User: What surface of the target does this nanobody cover? The target is an ArnR1-like winged helix-turn-helix domain-containing protein from Capnocytophaga.

Target: MLLEEKIYLLQLIRDVNKGEEVSIPSIDRRIIRKYPEIIYQGKLKMYLSDLEEEGYLAFVDAITLQLTQKGKDCLTLYKPQQE

Starting nanobody: QVQLVESGGGSVQAGGSLRLSCAASGNTFSIRVMGWFRQAPGKEREGVAALEIGKGKTYYADSVKGRFTVSLDNAKNTVYLQMNSLKPEDTALYYCAALAQYYSLSRGREVPELYWGQGTQVTVSA

Predicted complex (target, then binder):
């Protein structure tokens, strides 16, 4: 997973309910618009697991995410490129 | 694998200037972004400024735009924060941070890591 893809996923999660208890279905449509290959190639669950293991997010349950402080700090340092 | 050491903090009167330094060592080629956070007593830590390595793109908090400048000395792996027109509300513990990405053999993929310095105190008196 490219760093820009990881940052985009974290930012998308932050934009929904400030990164608190964000359901995976609530962000799917936006991911399809920006990076459709993540969804259509079945990569999303692997990418989210990587971000959890790396400490940037946590699963509250099987489909609900919480942005960690490490995730918030990462987004403060690095903004995804707009185009 | 990356160590960050801040210096240059101190006390100044309002309207004064300070220049903070953050020297990076270790696996510095993996660093993608360096930047500054600050935390005043009883407040949450906030981002101040950041610089993307390579592209040189900079980001600033609204409260410091026009007064603070982040810059990089690539040869020394050192990022600076020039703070001008300082105000008492700029008083805080300032932290350097770095976002690095390197290939993990055990995971078979690139892994981002976030590194922090110990902080340097800036005190601005009225």
């Amino acid at each position: 997973m490219l760093l820009e893809e990881k940052i985009y996923l974290l930012q998308l999660i932050r934009d929904v309910n400030k990164g608190e208890e964000v359901s995976i279905p609530s962000i799917d449509r936006r991911i399809i618009r920006k990076y459709p290959e993540i969804i259509y190639q079945g990569k999303l669950k692997m990418y989210l697991s990587d971000l959890e293991e790396e400490g940037y997010l946590a699963f509250v349950d099987a489909i609900t995410l919480q942005l960690t402080q490490k995730g918030k700090d990462c987004l403060t340092l690095y903004k995804p490129q707009q185009e | 694998q990356v160590q960050l050491v801040e210096s240059g903090g101190g006390s100044v009167q309002a309207g004064g200037s300070l220049r903070l330094s953050c020297a990076a060592s270790g696996n510095t080629f993996s660093i993608r972004v360096m930047g500054w956070f600050r935390q005043a007593p009883g407040k949450e830590r906030e981002g101040v400024a950041a610089l993307e390595i390579g592209k040189g793109k900079t980001y600033y908090a609204d409260s410091v735009k026009g007064r603070f400048t982040v810059s990089l000395d690539n040869a020394k792996n050192t990022v600076y924060l020039q703070m001008n027109s300082l105000k008492p509300e700029d008083t805080a513990l300032y932290y350097c941070a770095a976002l690095a990405q390197y290939y993990s053999l055990s995971r078979g993929r690139e892994v981002p890591e976030l590194y922090w310095g110990q902080g340097t105190q800036v005190t601005v008196s009225a």

Model: It covers a mostly helical surface, including the target's acidic Asp50, Glu53, Glu54 and Asp73, basic Lys6 and Lys70, and largely hydrophobic Leu3, Tyr56, Leu77 and Tyr78. All structures and binding outcomes here are predictions from modelled interfaces, not measurements. Numbering is sequential along each chain and follows no antibody scheme.

User: The first trial combines Y59W and L99K. Binder Tyr59 in CDR2 touches target Lys79, and Leu99 in CDR3 touches target Cys74 and Tyr78. Does the pair cost any predicted binding?

Model: No, predicted binding holds, and the start remains the best design so far. Trp59 reaches target Thr76, Lys79 and Pro80, while Lys99 meets target Leu77 and hydrogen-bonds to Gln81. Contacts lost with target Leu3 and Tyr78 may offset these gains.

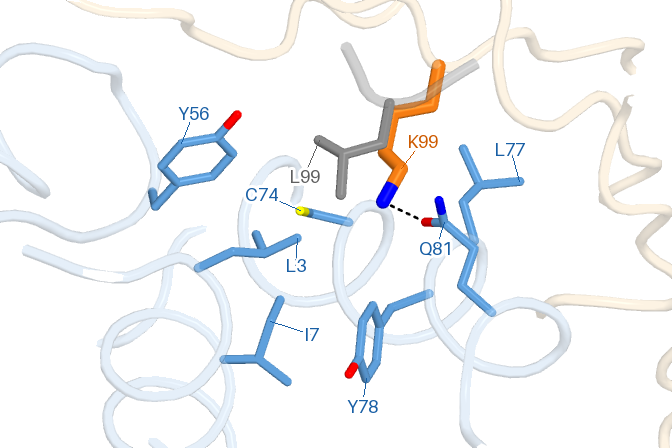
L99K near target Leu77, Tyr78 and Gln81, with the old side chain gray, the new one orange and target residues blue. Only one of the repeated predictions is pictured each time, with dashes for its possible hydrogen bonds; the description keeps to bonds found in a majority of the models.

User: Binder Ala50 in CDR2 rests against target Leu77. With A50I, would modelled binding suffer?

Model: Yes, it is predicted to suffer greatly. No reliable pose emerges; isoleucine probably needs more room than this spot offers.

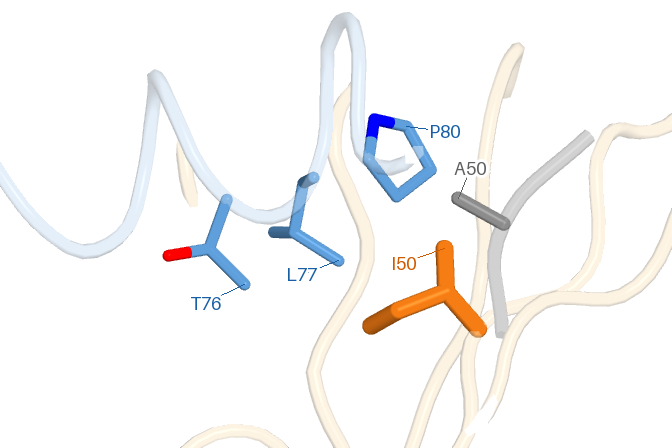
A50I beside target Thr76, Leu77 and Pro80.

User: In CDR3, Pro112 contacts target Leu3, Lys6, Glu54 and Tyr56, and binder Leu114 contacts target Lys70. Do P112R and L114K together give better predicted affinity?

Model: No, much poorer predicted affinity, with no trustworthy placement. The target's lysines may repel the added positive charges, though neither edit can be blamed alone.

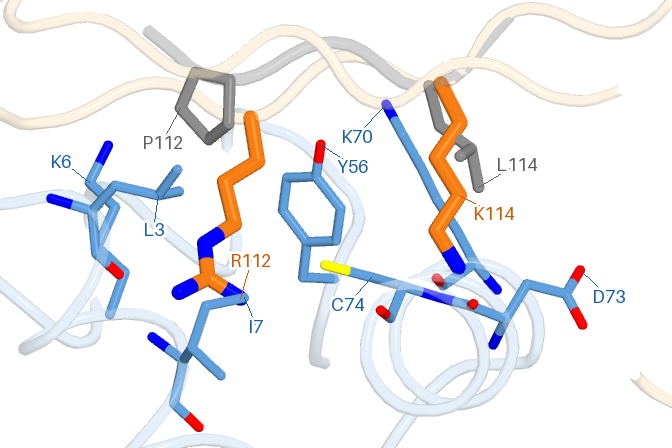
P112R and L114K, laid onto the earlier pose, near target Lys6, Tyr56 and Lys70.

User: Binder Val111 in CDR3 lies against target Glu54. How does V111H fare?

Model: About equally in the predictions, so it is not kept. Histidine still touches Glu54, suggesting room for a larger residue. Binder Glu113 gains a backbone hydrogen bond to target Tyr56, while binder Pro112 loses its Glu54 contact.

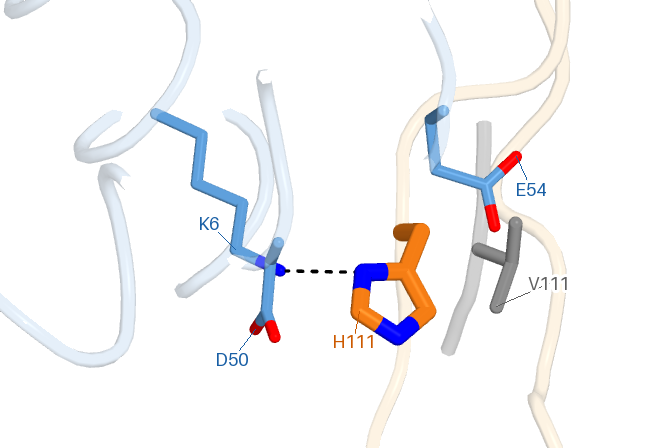
V111H near target Lys6, Asp50 and Glu54.

User: Returning to binder Leu114, against target Lys70, can L114E be regarded as beneficial?

Model: No, it is predicted to be very detrimental, and the pose is uncertain. Glutamate could pair with lysine, but it may sacrifice nonpolar packing and repel target Asp73.

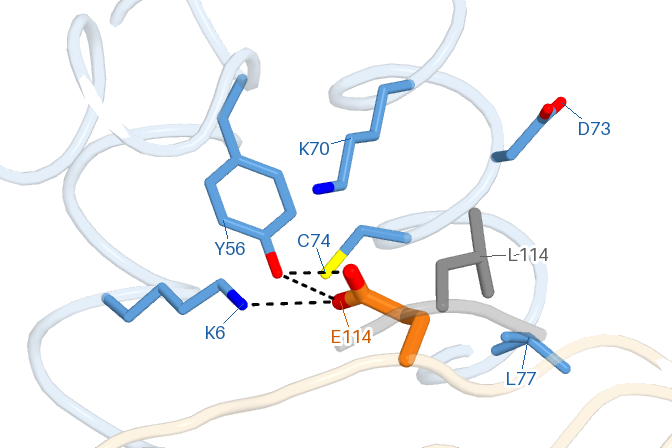
L114E near target Lys70, Asp73 and Cys74.

User: Binder Arg109 in CDR3 forms a salt bridge with target Asp50. Is the R109V variant expected to bind less or more avidly?

Model: Less avidly, by prediction. Its contacts are unresolved, but short, neutral valine cannot make that bridge, which likely explains the decline.

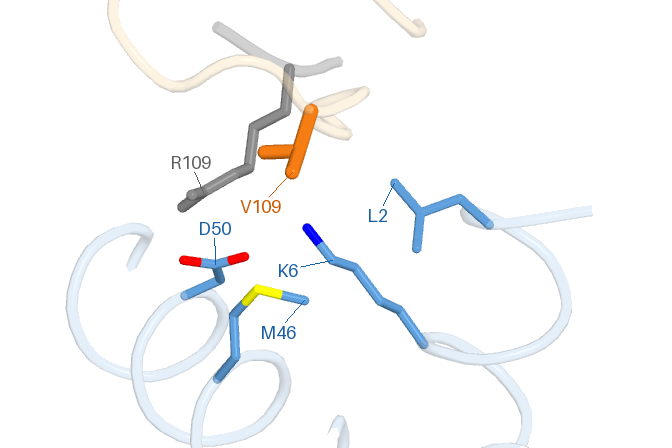
R109V near target Lys6 and Asp50.

User: Binder Gly35 in CDR1 just grazes target Leu77. Does G35E cost anything?

Model: Yes, much of the predicted binding is lost, and no dependable complex emerges. Glutamate probably forces bulk and charge into a tight, nonpolar space.

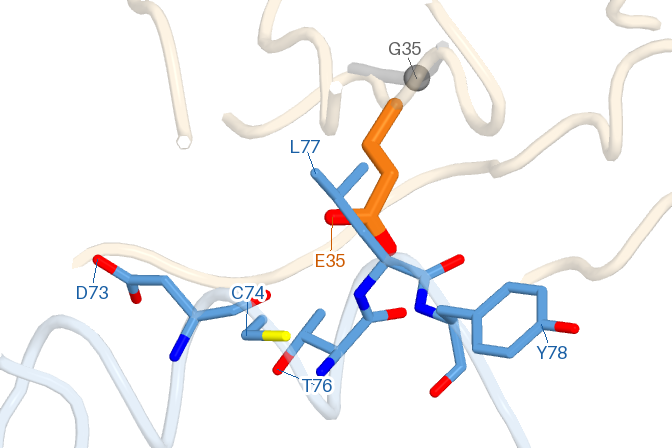
G35E, laid onto the earlier pose, near target Asp73 and Leu77.

User: If binder Leu99, against target Cys74 and Tyr78, took the edit L99I, would modelled binding suffer?

Model: Yes, modelled binding would suffer, leaving the pose in doubt. Since lysine is tolerated here alongside Y59W, the trouble may be isoleucine's branching close to the backbone.

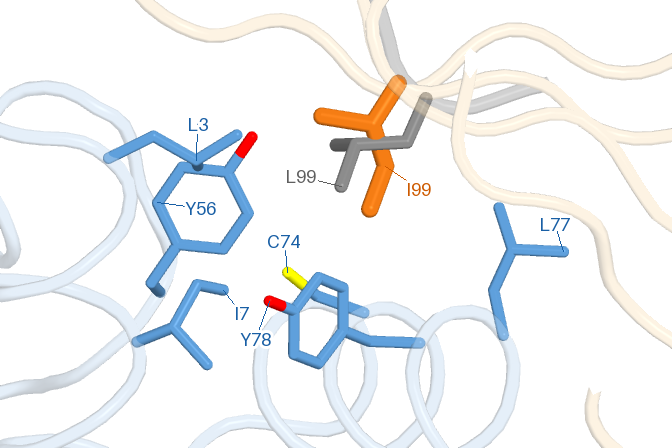
L99I among target Cys74, Leu77 and Tyr78.

User: Binder Gln101 in CDR3 touches target Leu3. Does Q101D give better predicted affinity?

Model: Yes, far better predicted affinity, making this the best design so far. Asp101 still touches Leu3. Binder Arg109 gains salt bridges to target Glu53 and Glu54, while binder Arg107 loses its bridge to target Asp50. The benefit may be indirect, with aspartate settling the loop so that Arg109 reaches more of the acidic patch.

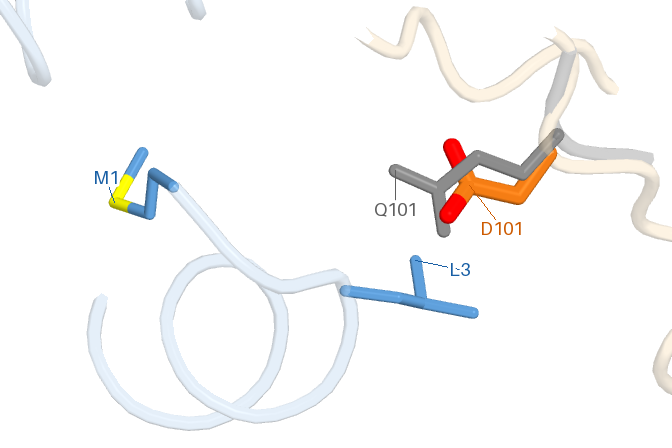
Q101D beside target Met1 and Leu3.

User: With Asp101 carried forward, binder Arg32 in CDR1 touches target Leu3 and forms a salt bridge with Glu4. How does R32D fare?

Model: Far worse in the predictions, without a credible pose. Reversing the charge likely turns attraction to target Glu4 into repulsion.

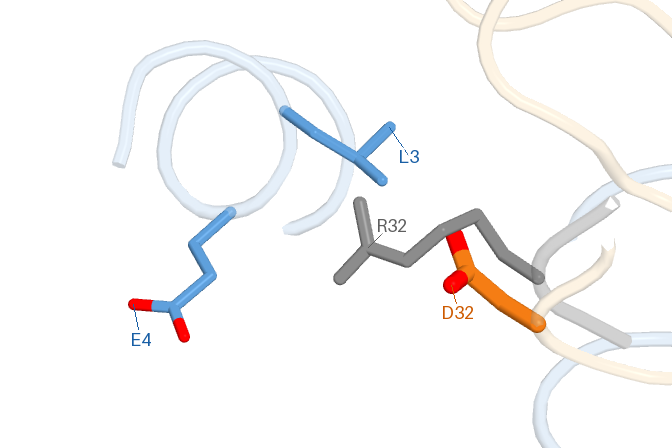
R32D near target Leu3 and Glu4.

User: Binder Glu110 in CDR3 makes a backbone hydrogen bond to target Lys6. Is E110T beneficial?

Model: No, it is predicted to be strongly detrimental, with no clear placement. A backbone bond does not itself require glutamate, but branched threonine might distort the loop shape that supports it.

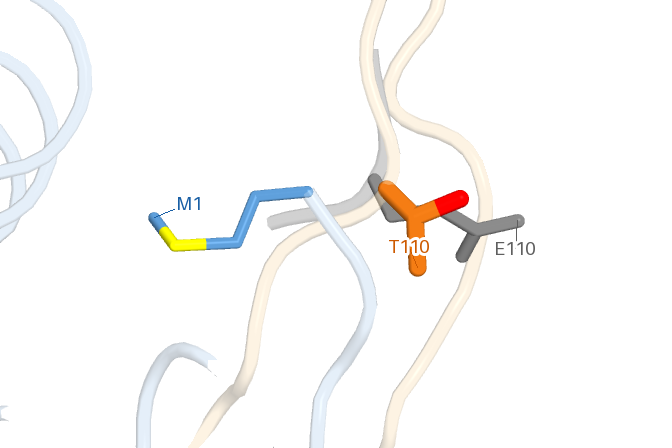
E110T near target Met1.

User: Binder Val111 still touches target Glu54. Is the V111P variant expected to bind less or more avidly?

Model: Much less avidly, by prediction, and its contacts cannot be trusted. Histidine is tolerated here, so proline's restriction of the backbone is a plausible cause.

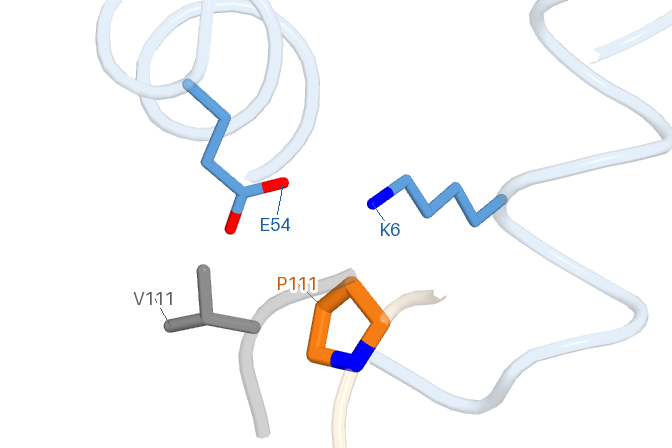
V111P near target Lys6 and Glu54.

User: Binder Tyr59 now touches target Lys79 and hydrogen-bonds to its backbone. Does Y59F, paired with V111K beside target Glu54, cost anything?

Model: Yes, predicted binding drops sharply, with no convincing pose. Phenylalanine lacks the hydrogen-bonding hydroxyl, and lysine may repel target Lys6, but this trial cannot separate the two effects.

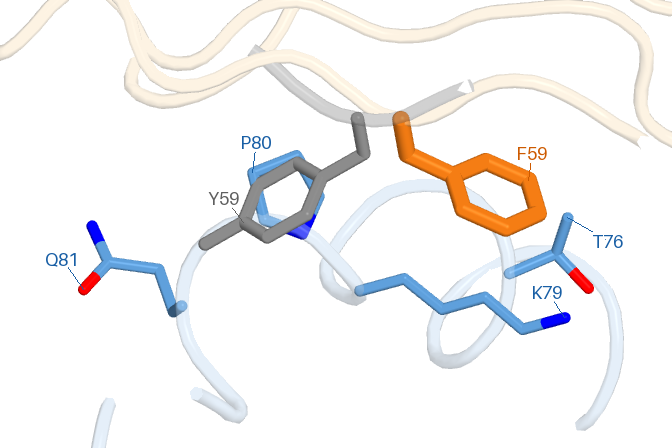
Y59F near target Lys79 and Pro80.

User: Binder Pro112 contacts target Lys6, Glu54 and Tyr56, with a backbone hydrogen bond to the last. With P112S, would modelled binding suffer?

Model: No, modelled binding actually improves, giving a new best design so far. Ser112 keeps that bond, hydrogen-bonds to target Lys6 and adds a backbone bond to Glu54, plausibly through the amide hydrogen that proline lacks. Binder Glu110 loses its backbone bond to target Lys6.

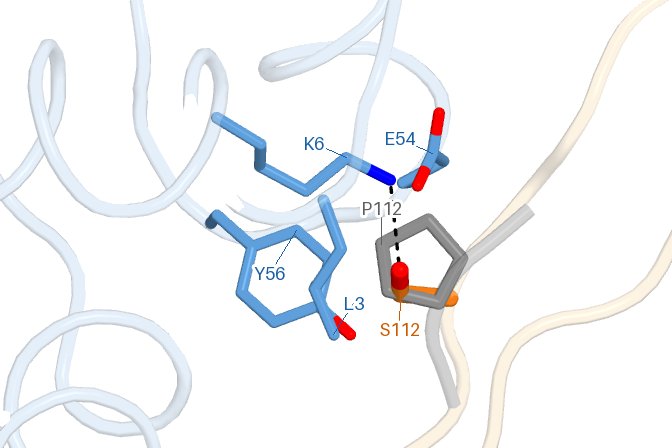
P112S among target Lys6, Glu54 and Tyr56.

User: With Ser112 in place, binder Glu110 only brushes target Met1 and Glu54. Does E110T give better predicted affinity here?

Model: No, about equal predicted affinity, so Glu110 stays. Threonine only skims target Met1, Lys6 and Glu54. The same edit may now be harmless because the loop no longer relies on this position's backbone bond.

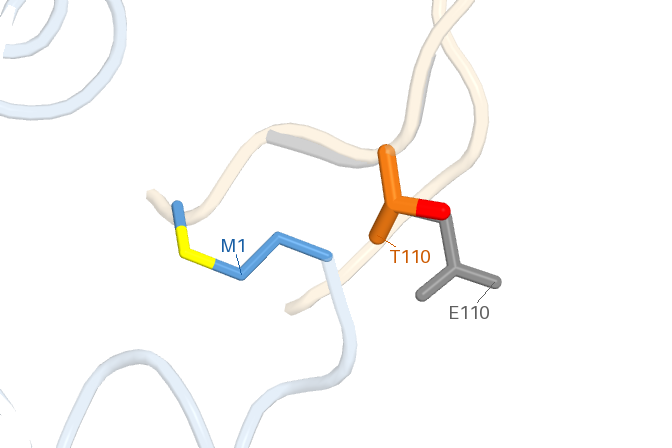
E110T shown with target Met1.

User: Binder Glu52 in CDR2 touches and hydrogen-bonds to target Tyr78, while binder Ser112 bonds to target Lys6, Glu54 and Tyr56. How do E52K and S112L fare together?

Model: Better in the predictions, and both enter the best design so far. Lys52 lies against target Tyr78 and hydrogen-bonds to its backbone. Leu112 keeps both backbone bonds and trades the Lys6 bond for packing against target Leu3. Binder Glu110 regains its bond to Lys6, although binder Arg109 now sits close to that like charge. Added nonpolar contact may help, but neither edit earns the credit alone.

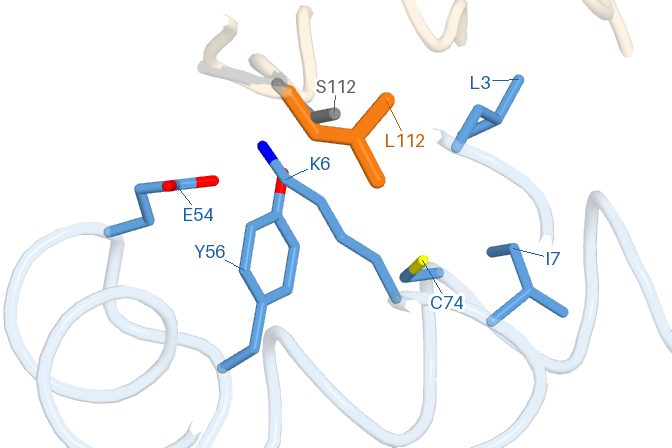
S112L among target Leu3, Lys6, Glu54 and Tyr56.

User: Binder Leu112 nestles against target Leu3 and Tyr56. Is the L112Y variant expected to bind less or more avidly?

Model: Far less avidly, by prediction. Tyr112 touches target Leu3 and Lys6 and hydrogen-bonds to the Leu3 backbone, but loses the Glu54 bond. Binder Leu99 also loses contact with target Leu77 and Tyr78. Despite gains elsewhere, the large ring seems to displace the loop.

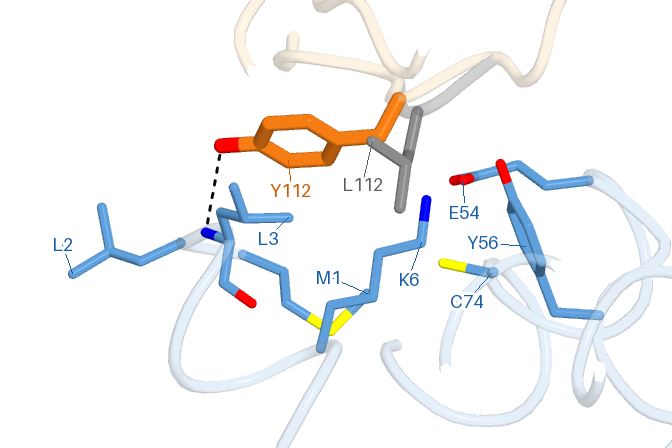
L112Y near target Leu3, Lys6, Glu54 and Tyr56.

User: Which design is best overall?

Model: The one carrying E52K, Q101D and P112L. It is predicted to bind far better than the start, with a confidently modelled interface.

Final sequence: QVQLVESGGGSVQAGGSLRLSCAASGNTFSIRVMGWFRQAPGKEREGVAALKIGKGKTYYADSVKGRFTVSLDNAKNTVYLQMNSLKPEDTALYYCAALADYYSLSRGREVLELYWGQGTQVTVSA

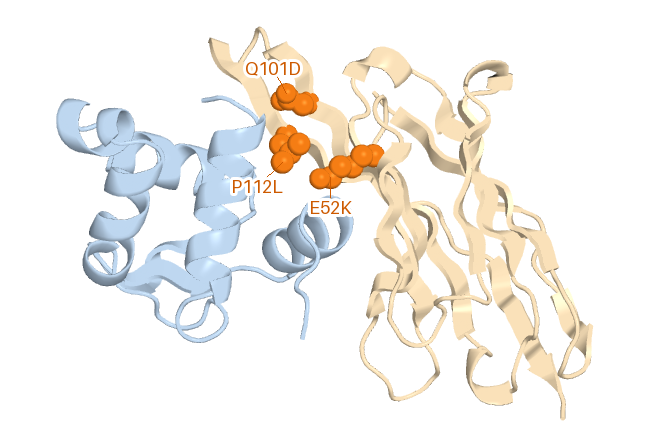
The final complex, with the target pale blue, the binder pale orange and the side chains from E52K, Q101D and P112L as orange spheres.

User: What does this target want from a binder?

Model: The predictions favor arginines at binder positions 107 and 109 facing the target's Asp50, Glu53 and Glu54 patch, with aspartate at binder position 101. Around target Leu77 and Tyr78, they favor small binder residues, Gly35 and Ala50, alongside Leu99. Binder Val33 and Phe37 also cover that patch, and binder Arg45 pairs with target Asp73, though no trial tests these three.

At binder position 112, they favor a residue making backbone bonds to target Glu54 and Tyr56: serine or, better, leucine together with Lys52. They also favor keeping binder Arg32, Glu110 and Leu114.

In the binder, they disfavor bulk at 35 or 50, aspartate at 32, isoleucine at 99, valine at 109, proline at 111, tyrosine at 112, charge at 114, and Y59F paired with V111K. Tolerance for threonine at 110 depends on the surrounding loop, so an edit deserves another look when its neighbors change.